Scientist: The surface this antibody Fv covers on gas vesicle protein K, from unclassified Candidatus Rokubacteria, spans two helical stretches and a loop, with hydrophobic side chains set among charged ones.

The target sequence is: MEALREELERRVDGVTSRWNANPEDVQRSVAKLVLTLVEFLRKLFERQALRRMEAKTLTPDQTEAIGLALMRLEETIQDMAKRFDLAPEDLNLDLGPLGRLT

The starting Fv is: VH: EVQLVQSGAEVKKPGSSVKVSCKASGYSFKHQAISWVRQAPGQGLEWMGVIFPGRGRTNYAQKFQGRVTITADESTSTAYMELSSLRSEDTAVYYCARNALPFSTALNYWGQGTLVTVSS VL: NFMLTQPHSVSESPGKTVTISCTRSSGNIGSNDVQWYQQRPGSAPTTVIYENDQRPSGVPDRFSGSIDSSSNSASLTISGLKTEDEADYYCQSLDSSLRELVFGGGTKLTVL

Structure prediction before any mutation:
Amino acid sequence: MEALREELERRVDGVTSRWNANPEDVQRSVAKLVLTLVEFLRKLFERQALRRMEAKTLTPDQTEAIGLALMRLEETIQDMAKRFDLAPEDLNLDLGPLGRLT
Amino acid sequence: EVQLVQSGAEVKKPGSSVKVSCKASGYSFKHQAISWVRQAPGQGLEWMGVIFPGRGRTNYAQKFQGRVTITADESTSTAYMELSSLRSEDTAVYYCARNALPFSTALNYWGQGTLVTVSS
Amino acid sequence: NFMLTQPHSVSESPGKTVTISCTRSSGNIGSNDVQWYQQRPGSAPTTVIYENDQRPSGVPDRFSGSIDSSSNSASLTISGLKTEDEADYYCQSLDSSLRELVFGGGTKLTVL
Repeated sequence: MEALREELERRVDGVTSRWNANPEDVQRSVAKLVLTLVEFLRKLFERQALRRMEAKTLTPDQTEAIGLALMRLEETIQDMAKRFDLAPEDLNLDLGPLGRLT
Repeated sequence: EVQLVQSGAEVKKPGSSVKVSCKASGYSFKHQAISWVRQAPGQGLEWMGVIFPGRGRTNYAQKFQGRVTITADESTSTAYMELSSLRSEDTAVYYCARNALPFSTALNYWGQGTLVTVSS
Repeated sequence: NFMLTQPHSVSESPGKTVTISCTRSSGNIGSNDVQWYQQRPGSAPTTVIYENDQRPSGVPDRFSGSIDSSSNSASLTISGLKTEDEADYYCQSLDSSLRELVFGGGTKLTVL
């Protein structure tokens, strides 16, 4: 009885160790999905902001605030991608003419 | 009333450099990108590069990489485009144009243009 | 990378309709928004269409834009042509791989 319990405990530790050996792979996959979605939403927000700007329904202060927010969001996405070892290509990141992928 | 006012026409010799200025007014200069676009006589429009003044972030078209430098001075709300090693093929009207948003591909306000003539 | 090809010139009579094409050489025309600019002689360009089919405030509704994925092209259509529409017209899109703005070669519109 004791020998069987010890053997089962050893096998469970082995399986748990394999899962623990690759926690970054799981985190990287989830981060890729989340950041891809966030990037898609950023593009949708940018399109709506451009339409309001061209319809002249934004003040200069609102335009400045939106521009700053979009820049900060893009910087945050890139920073988080680096933290999870994701290249911008992994996110399908469209940075327009200002974007530099380094 | 967004305005982009550029410096006057210039005549240059081959091998020299030119620096064109673009003074912005009517909006917050540091948070809107400015592109530079040129047009040779009788020719089409050609994008050269862009700057976001508040971050000093730039990108240049491959054709001009190594010869173009785009800068901005926030204290004067002025962008600059410098093109070095001038050739006769660089004779063109140079425009500054404001990108609508930092990552926008639309150019919604244009300067009046600056004629740069390169002749030997 | 890709090119945007426009006809060199088009002409039509006042009151008629003209369509200017902009064909993308590789990749899909729908992958990046297409802008259209009008440039009158001696003047800087101005936007008449952005995001494929949107008009800025102040642009008459006789200007319209469209995308056709089957021909891999964008089109600018101007109905009810007026003599002040005589200008050069440029399409423009983004090359995402180079991160560069690409202009078409331009089309001279003559209103006879």

Colleague: Every structure and outcome here comes from computation, with no experimental measurement. H: and L: mark the binder's heavy and light chains, target residues have no prefix, and numbering is sequential along each chain.

Scientist: In CDR-H1, H:His31 touches Glu64 and Leu68 and hydrogen-bonds to the glutamate. What does tyrosine in its place do?

Colleague: Predicted affinity is about level, so the start remains the current lead. Tyrosine touches both residues without the hydrogen bond, suggesting that bond matters little.

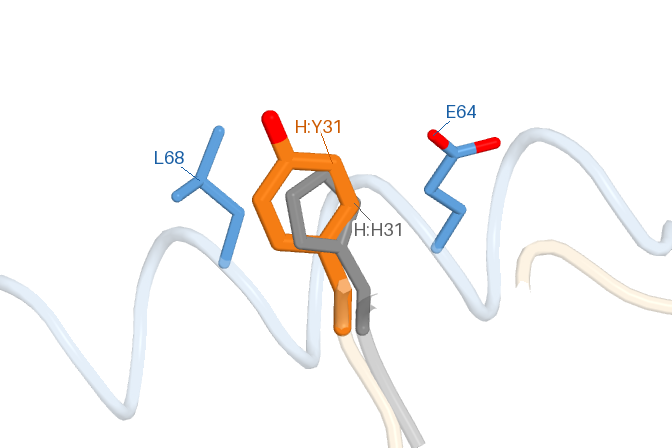
Tyrosine in place of H:His31 near Glu64 and Leu68, with the old side chain gray, the new one orange and target residues blue. Here and below, any dashes link polar atoms that lie close in one sampled model; the text follows the consensus of the predictions, so the two can differ.

Scientist: What about leucine in place of H:Phe52, which lies against Met71 and Leu98 from CDR-H2, with tyrosine in place of L:Leu94, which meets Gly96 from CDR-L3?

Colleague: Predicted affinity rises, and this mutant becomes the current lead. Leucine keeps both contacts, while tyrosine covers Asp94, Gly96 and Pro97 and hydrogen-bonds to Asp94 and the Gly96 backbone. A fuller grip on the target loop may explain the gain, though neither mutation is tested alone.

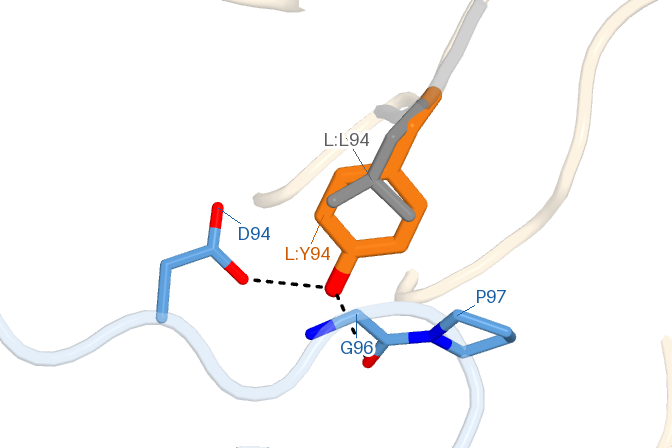
Tyrosine in place of L:Leu94, with Asp94, Gly96 and Pro97.

Scientist: H:His31 now touches Glu64, Leu68 and Met71, and L:Arg99 in CDR-L3 touches Gly99. How does tyrosine in place of H:His31 fare alongside histidine in place of L:Arg99?

Colleague: The pair raises predicted affinity, and both are kept. Tyrosine adds Gly67, and histidine stays on Gly99. Since this tyrosine is neutral in the starting design, removing positive charge near Arg100 is a plausible cause, but the background differs too.

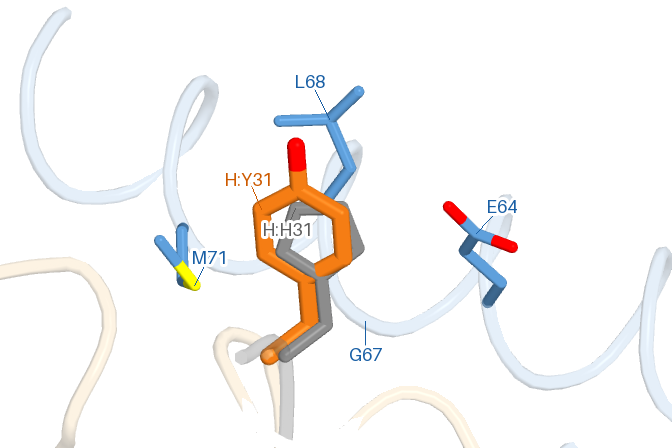
Tyrosine in place of H:His31, with Glu64, Gly67, Leu68 and Met71.

Scientist: In CDR-H3, H:Phe103 sits among Leu70, Met71, Glu74, Leu95 and Leu98. And with histidine in its place?

Colleague: Predicted affinity rises, so histidine joins the current lead. It retains those contacts except Leu98 and hydrogen-bonds to Arg42 and Glu74. A polar ring seems to suit a hydrophobic site bordered by charges.

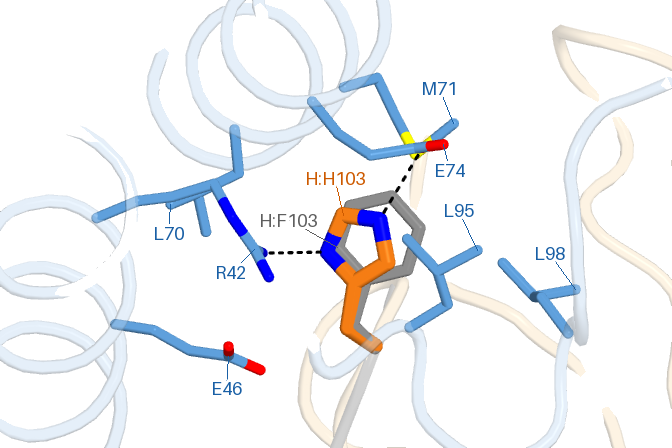
Histidine in place of H:Phe103, with Arg42, Leu70, Met71, Glu74 and Leu95.

Scientist: Take tyrosine in place of both H:Asn108, a CDR-H3 residue hydrogen-bonded to Glu54, and L:His99, which rests on Gly99.

Colleague: Predicted affinity falls sharply, and neither is kept. H:Tyr108 touches Leu50 and Glu54 but loses the hydrogen bond, while L:Tyr99 touches Gly99 and Arg100. The lost bond or the added bulk could be responsible.

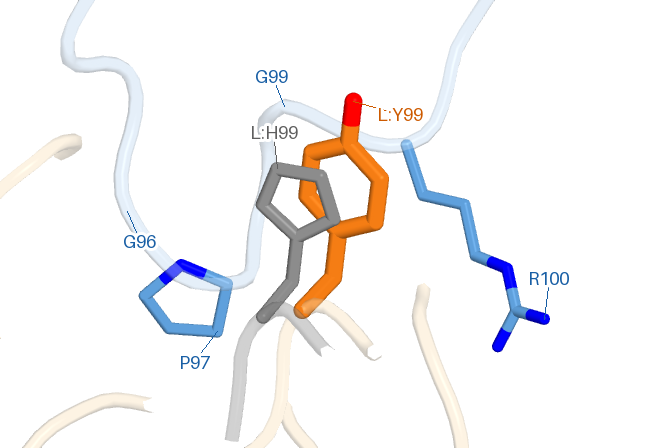
Tyrosine in place of L:His99, with Gly96, Pro97, Gly99 and Arg100.

Scientist: Framework residue L:Tyr50 lies against Leu50, Arg51 and Glu54. In CDR-L2, L:Glu51 touches Leu50 and forms salt bridges with Arg47 and Arg51. What about phenylalanine in place of L:Tyr50 and glutamine in place of L:Glu51?

Colleague: Predicted affinity hardly moves, and the current lead stands. Phenylalanine keeps the same neighbours, and glutamine hydrogen-bonds to Arg51 and the Arg47 backbone. The hydroxyl looks dispensable, and hydrogen bonds may make up for the salt bridges.

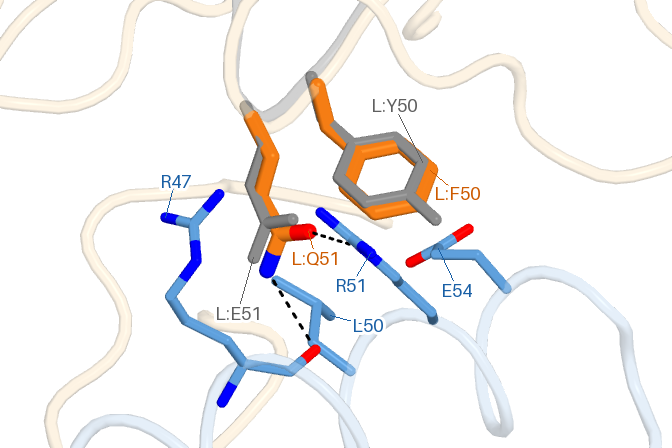
Glutamine in place of L:Glu51 and phenylalanine in place of L:Tyr50, with Arg47, Leu50, Arg51 and Glu54.

Scientist: H:Ser28 in CDR-H1 hydrogen-bonds to Glu64, while H:Ala100 in CDR-H3 only grazes Leu50, Met53 and Glu54. What follows from valine in place of the serine and asparagine in place of the alanine?

Colleague: A large fall in predicted affinity, so both are dropped. The mutant has no reliable modelled placement on the target, leaving no contacts to explain the result.

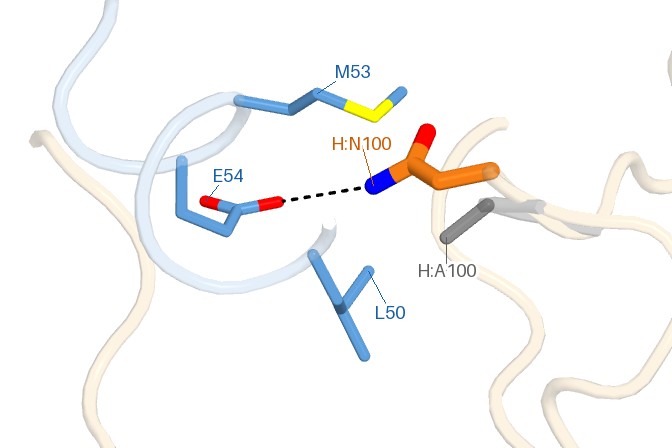
Asparagine in place of H:Ala100, with Leu50, Met53 and Glu54.

Scientist: Consider methionine in place of H:His103, which bonds to Arg42 and Glu74, plus tryptophan in place of L:Glu51, the partner of Arg47 and Arg51.

Colleague: Predicted affinity falls steeply, and the current lead stays. The modelled complex is too uncertain to read. Giving up two sets of polar interactions may be costly, but the blame cannot be divided.

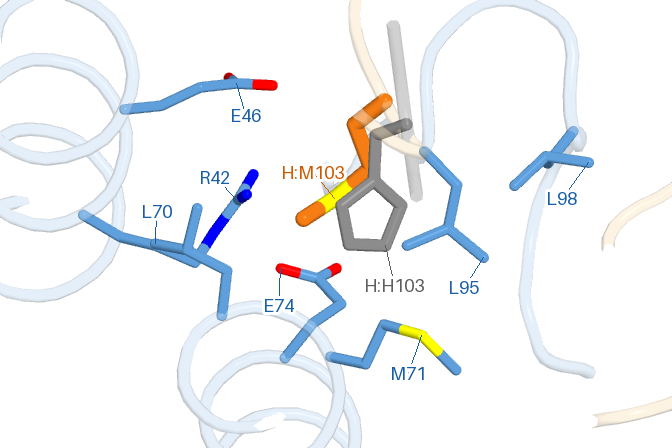
Methionine in place of H:His103, with Arg42, Leu70, Met71, Glu74 and Leu95.

Scientist: H:Pro102 in CDR-H3 rests against Gly67 and Met71. How does serine do in its place?

Colleague: Proline stays, because predicted affinity falls a long way. Serine leaves those partners and merely brushes Glu46 and Leu98. Proline probably supplies both a nonpolar surface and a rigid backbone that positions its neighbours.

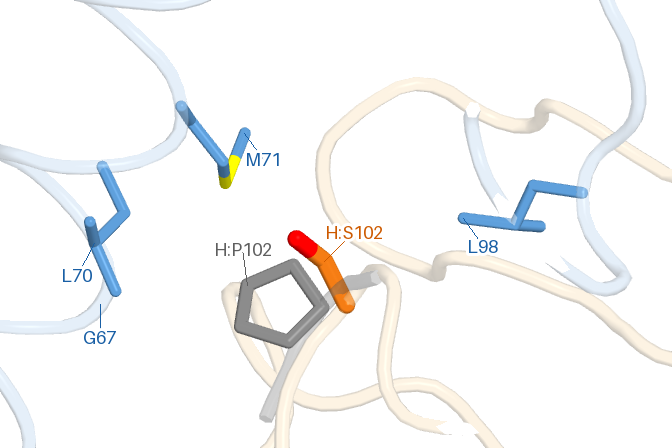
Serine in place of H:Pro102, with Gly67, Leu70, Met71 and Leu98.

Scientist: And histidine in place of H:Ala100, which has only glancing contact with Leu50, Met53 and Glu54?

Colleague: Predicted affinity falls heavily, and alanine is retained. No trustworthy bound arrangement emerges. Together with the asparagine mutant, this suggests there is little room here, however light alanine's contact with the target.

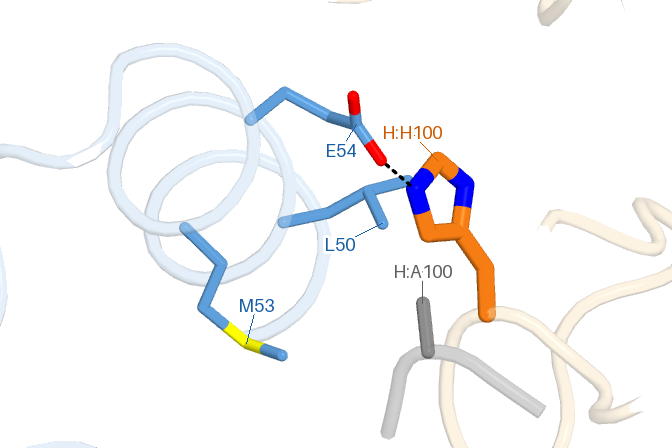
Histidine in place of H:Ala100, with Leu50, Met53 and Glu54.

Scientist: Within CDR-L2, what about aspartate in place of L:Glu51, which bridges Arg47 and Arg51, and asparagine in place of L:Pro56, which scarcely reaches Glu54?

Colleague: Predicted affinity falls, so neither carries forward. Aspartate pairs only with Arg47, asparagine still just skims Glu54, and neighbouring L:Ser57 loses its hold on Glu54, Ala55 and Lys56. The shorter acid may lack reach, or the loop may shift without proline.

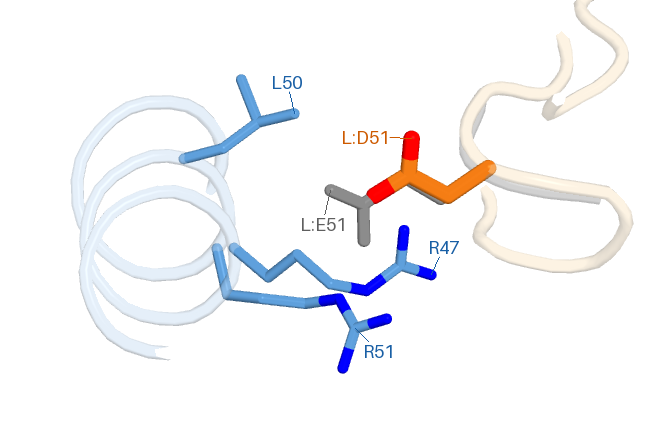
Aspartate in place of L:Glu51, with Arg47, Leu50 and Arg51.

Scientist: H:Arg57 in CDR-H2 forms a salt bridge with Glu74, bonds to the Gly99 backbone and touches Met71, Leu98 and Leu101. L:Ser57 shares a backbone hydrogen bond with Glu54 and touches Ala55 and Lys56. What of lysine in place of H:Arg57 with isoleucine in place of L:Ser57?

Colleague: There is a steep fall in predicted affinity, and the mutant is set aside. Isoleucine preserves serine's contacts, but lysine loses Glu74, holding only Leu98 and the Arg100 backbone. This hints that charge alone cannot replace arginine's broad, branched tip, though isoleucine may contribute.

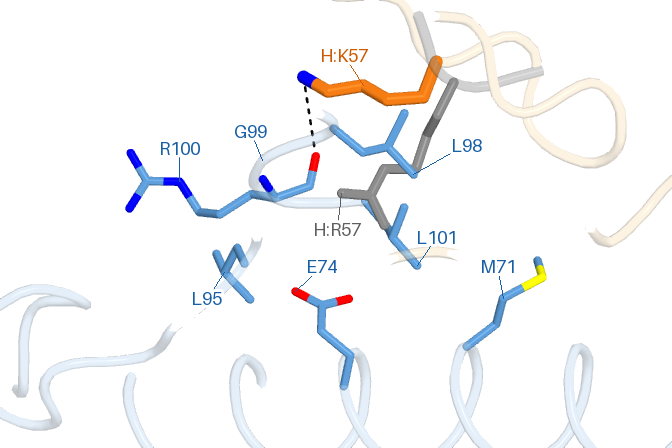
Lysine in place of H:Arg57, with Met71, Glu74, Leu98, Gly99 and Arg100.

Scientist: Both H:Arg57 and H:His103 engage Glu74. What happens with alanine in place of the arginine and aspartate in place of the histidine?

Colleague: Predicted affinity falls far below that of the current lead, which stands. Alanine touches only Leu101. Aspartate touches Leu95 and gains a salt bridge with Arg42, but sits close to Glu46. Repulsion and lost packing probably outweigh the new bridge.

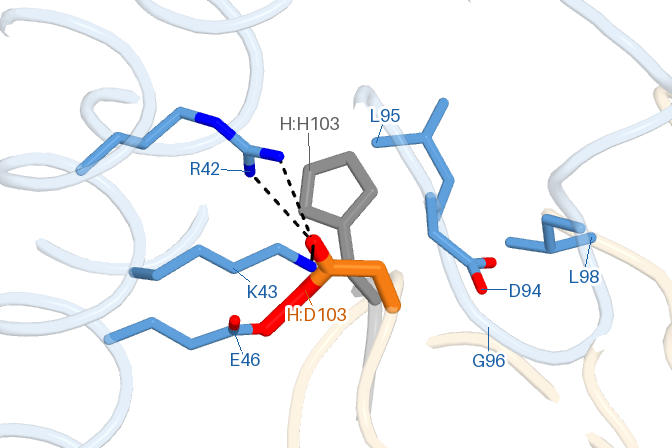
Aspartate in place of H:His103, with Arg42, Glu46 and Leu95.

Scientist: How about phenylalanine in place of H:Tyr31, now on Gly67 and Leu68, with methionine in place of H:Arg57, which links Glu74 to the target loop?

Colleague: Predicted affinity falls greatly, and both are discarded. Phenylalanine touches Glu64, Leu68 and Met71. Methionine keeps Leu98 and Leu101 but forms neither the salt bridge nor the hydrogen bond. All three mutants lacking H:Arg57 fare badly, which implicates its loss, although each carries a second mutation.

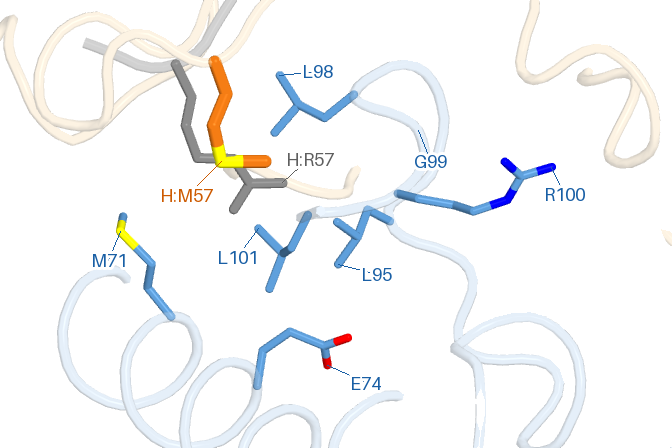
Methionine in place of H:Arg57, with Glu74, Leu98, Gly99 and Leu101.

Scientist: H:Ala106 in CDR-H3 makes no consistent target contact, and L:His99 touches Gly99. What about leucine in place of H:Ala106 and glutamate in place of L:His99?

Colleague: Predicted affinity rises, making this mutant the current lead. Leucine reaches Leu50 and Glu54, while glutamate keeps Gly99 and forms a salt bridge with Arg100. Added packing and complementary charge could both help.

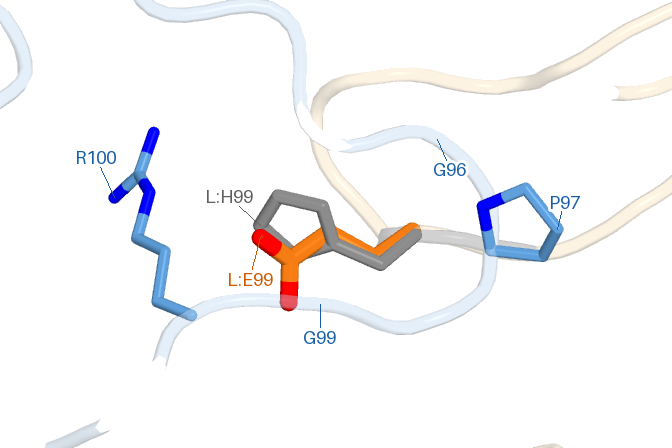
Glutamate in place of L:His99, with Gly96, Pro97, Gly99 and Arg100.

Scientist: Which design is best overall?

Colleague: That one, with a confidently modelled interface and predicted affinity far above the start. It carries H:Tyr31, H:Leu52, H:His103, H:Leu106, L:Tyr94 and L:Glu99.

Its sequences are: VH: EVQLVQSGAEVKKPGSSVKVSCKASGYSFKYQAISWVRQAPGQGLEWMGVILPGRGRTNYAQKFQGRVTITADESTSTAYMELSSLRSEDTAVYYCARNALPHSTLLNYWGQGTLVTVSS VL: NFMLTQPHSVSESPGKTVTISCTRSSGNIGSNDVQWYQQRPGSAPTTVIYENDQRPSGVPDRFSGSIDSSSNSASLTISGLKTEDEADYYCQSYDSSLEELVFGGGTKLTVL

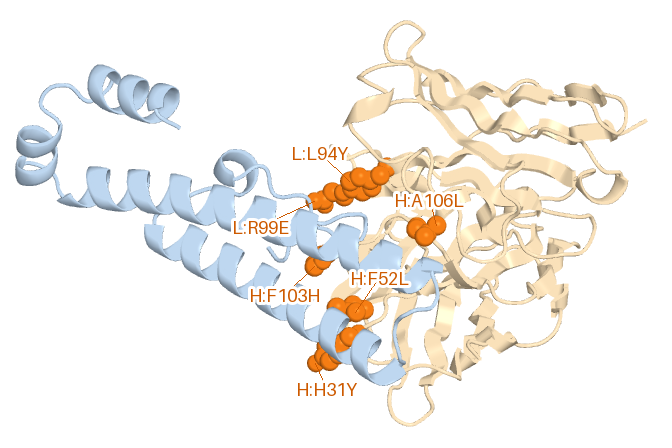
The whole final complex, with the target pale blue, the binder pale orange and side chains that differ from the start as orange spheres.

Scientist: So what does this target want from a binder?

Colleague: The predictions favor a polar ring at H:103 between Arg42 and Glu74, proline at H:102 and a small residue at H:100, each supported by a single mutation. Paired mutations point less directly to arginine at H:57 for Glu74, leucine at H:106 against Leu50, and tyrosine at L:94 with glutamate at L:99 along the target loop. They also support keeping asparagine at H:108, an aromatic ring at L:50, and glutamate or glutamine at L:51 to reach both arginines.

They argue against bulk at H:100, serine at H:102, an acid at H:103 beside Glu46, and trading well-placed polar bonds for larger side chains.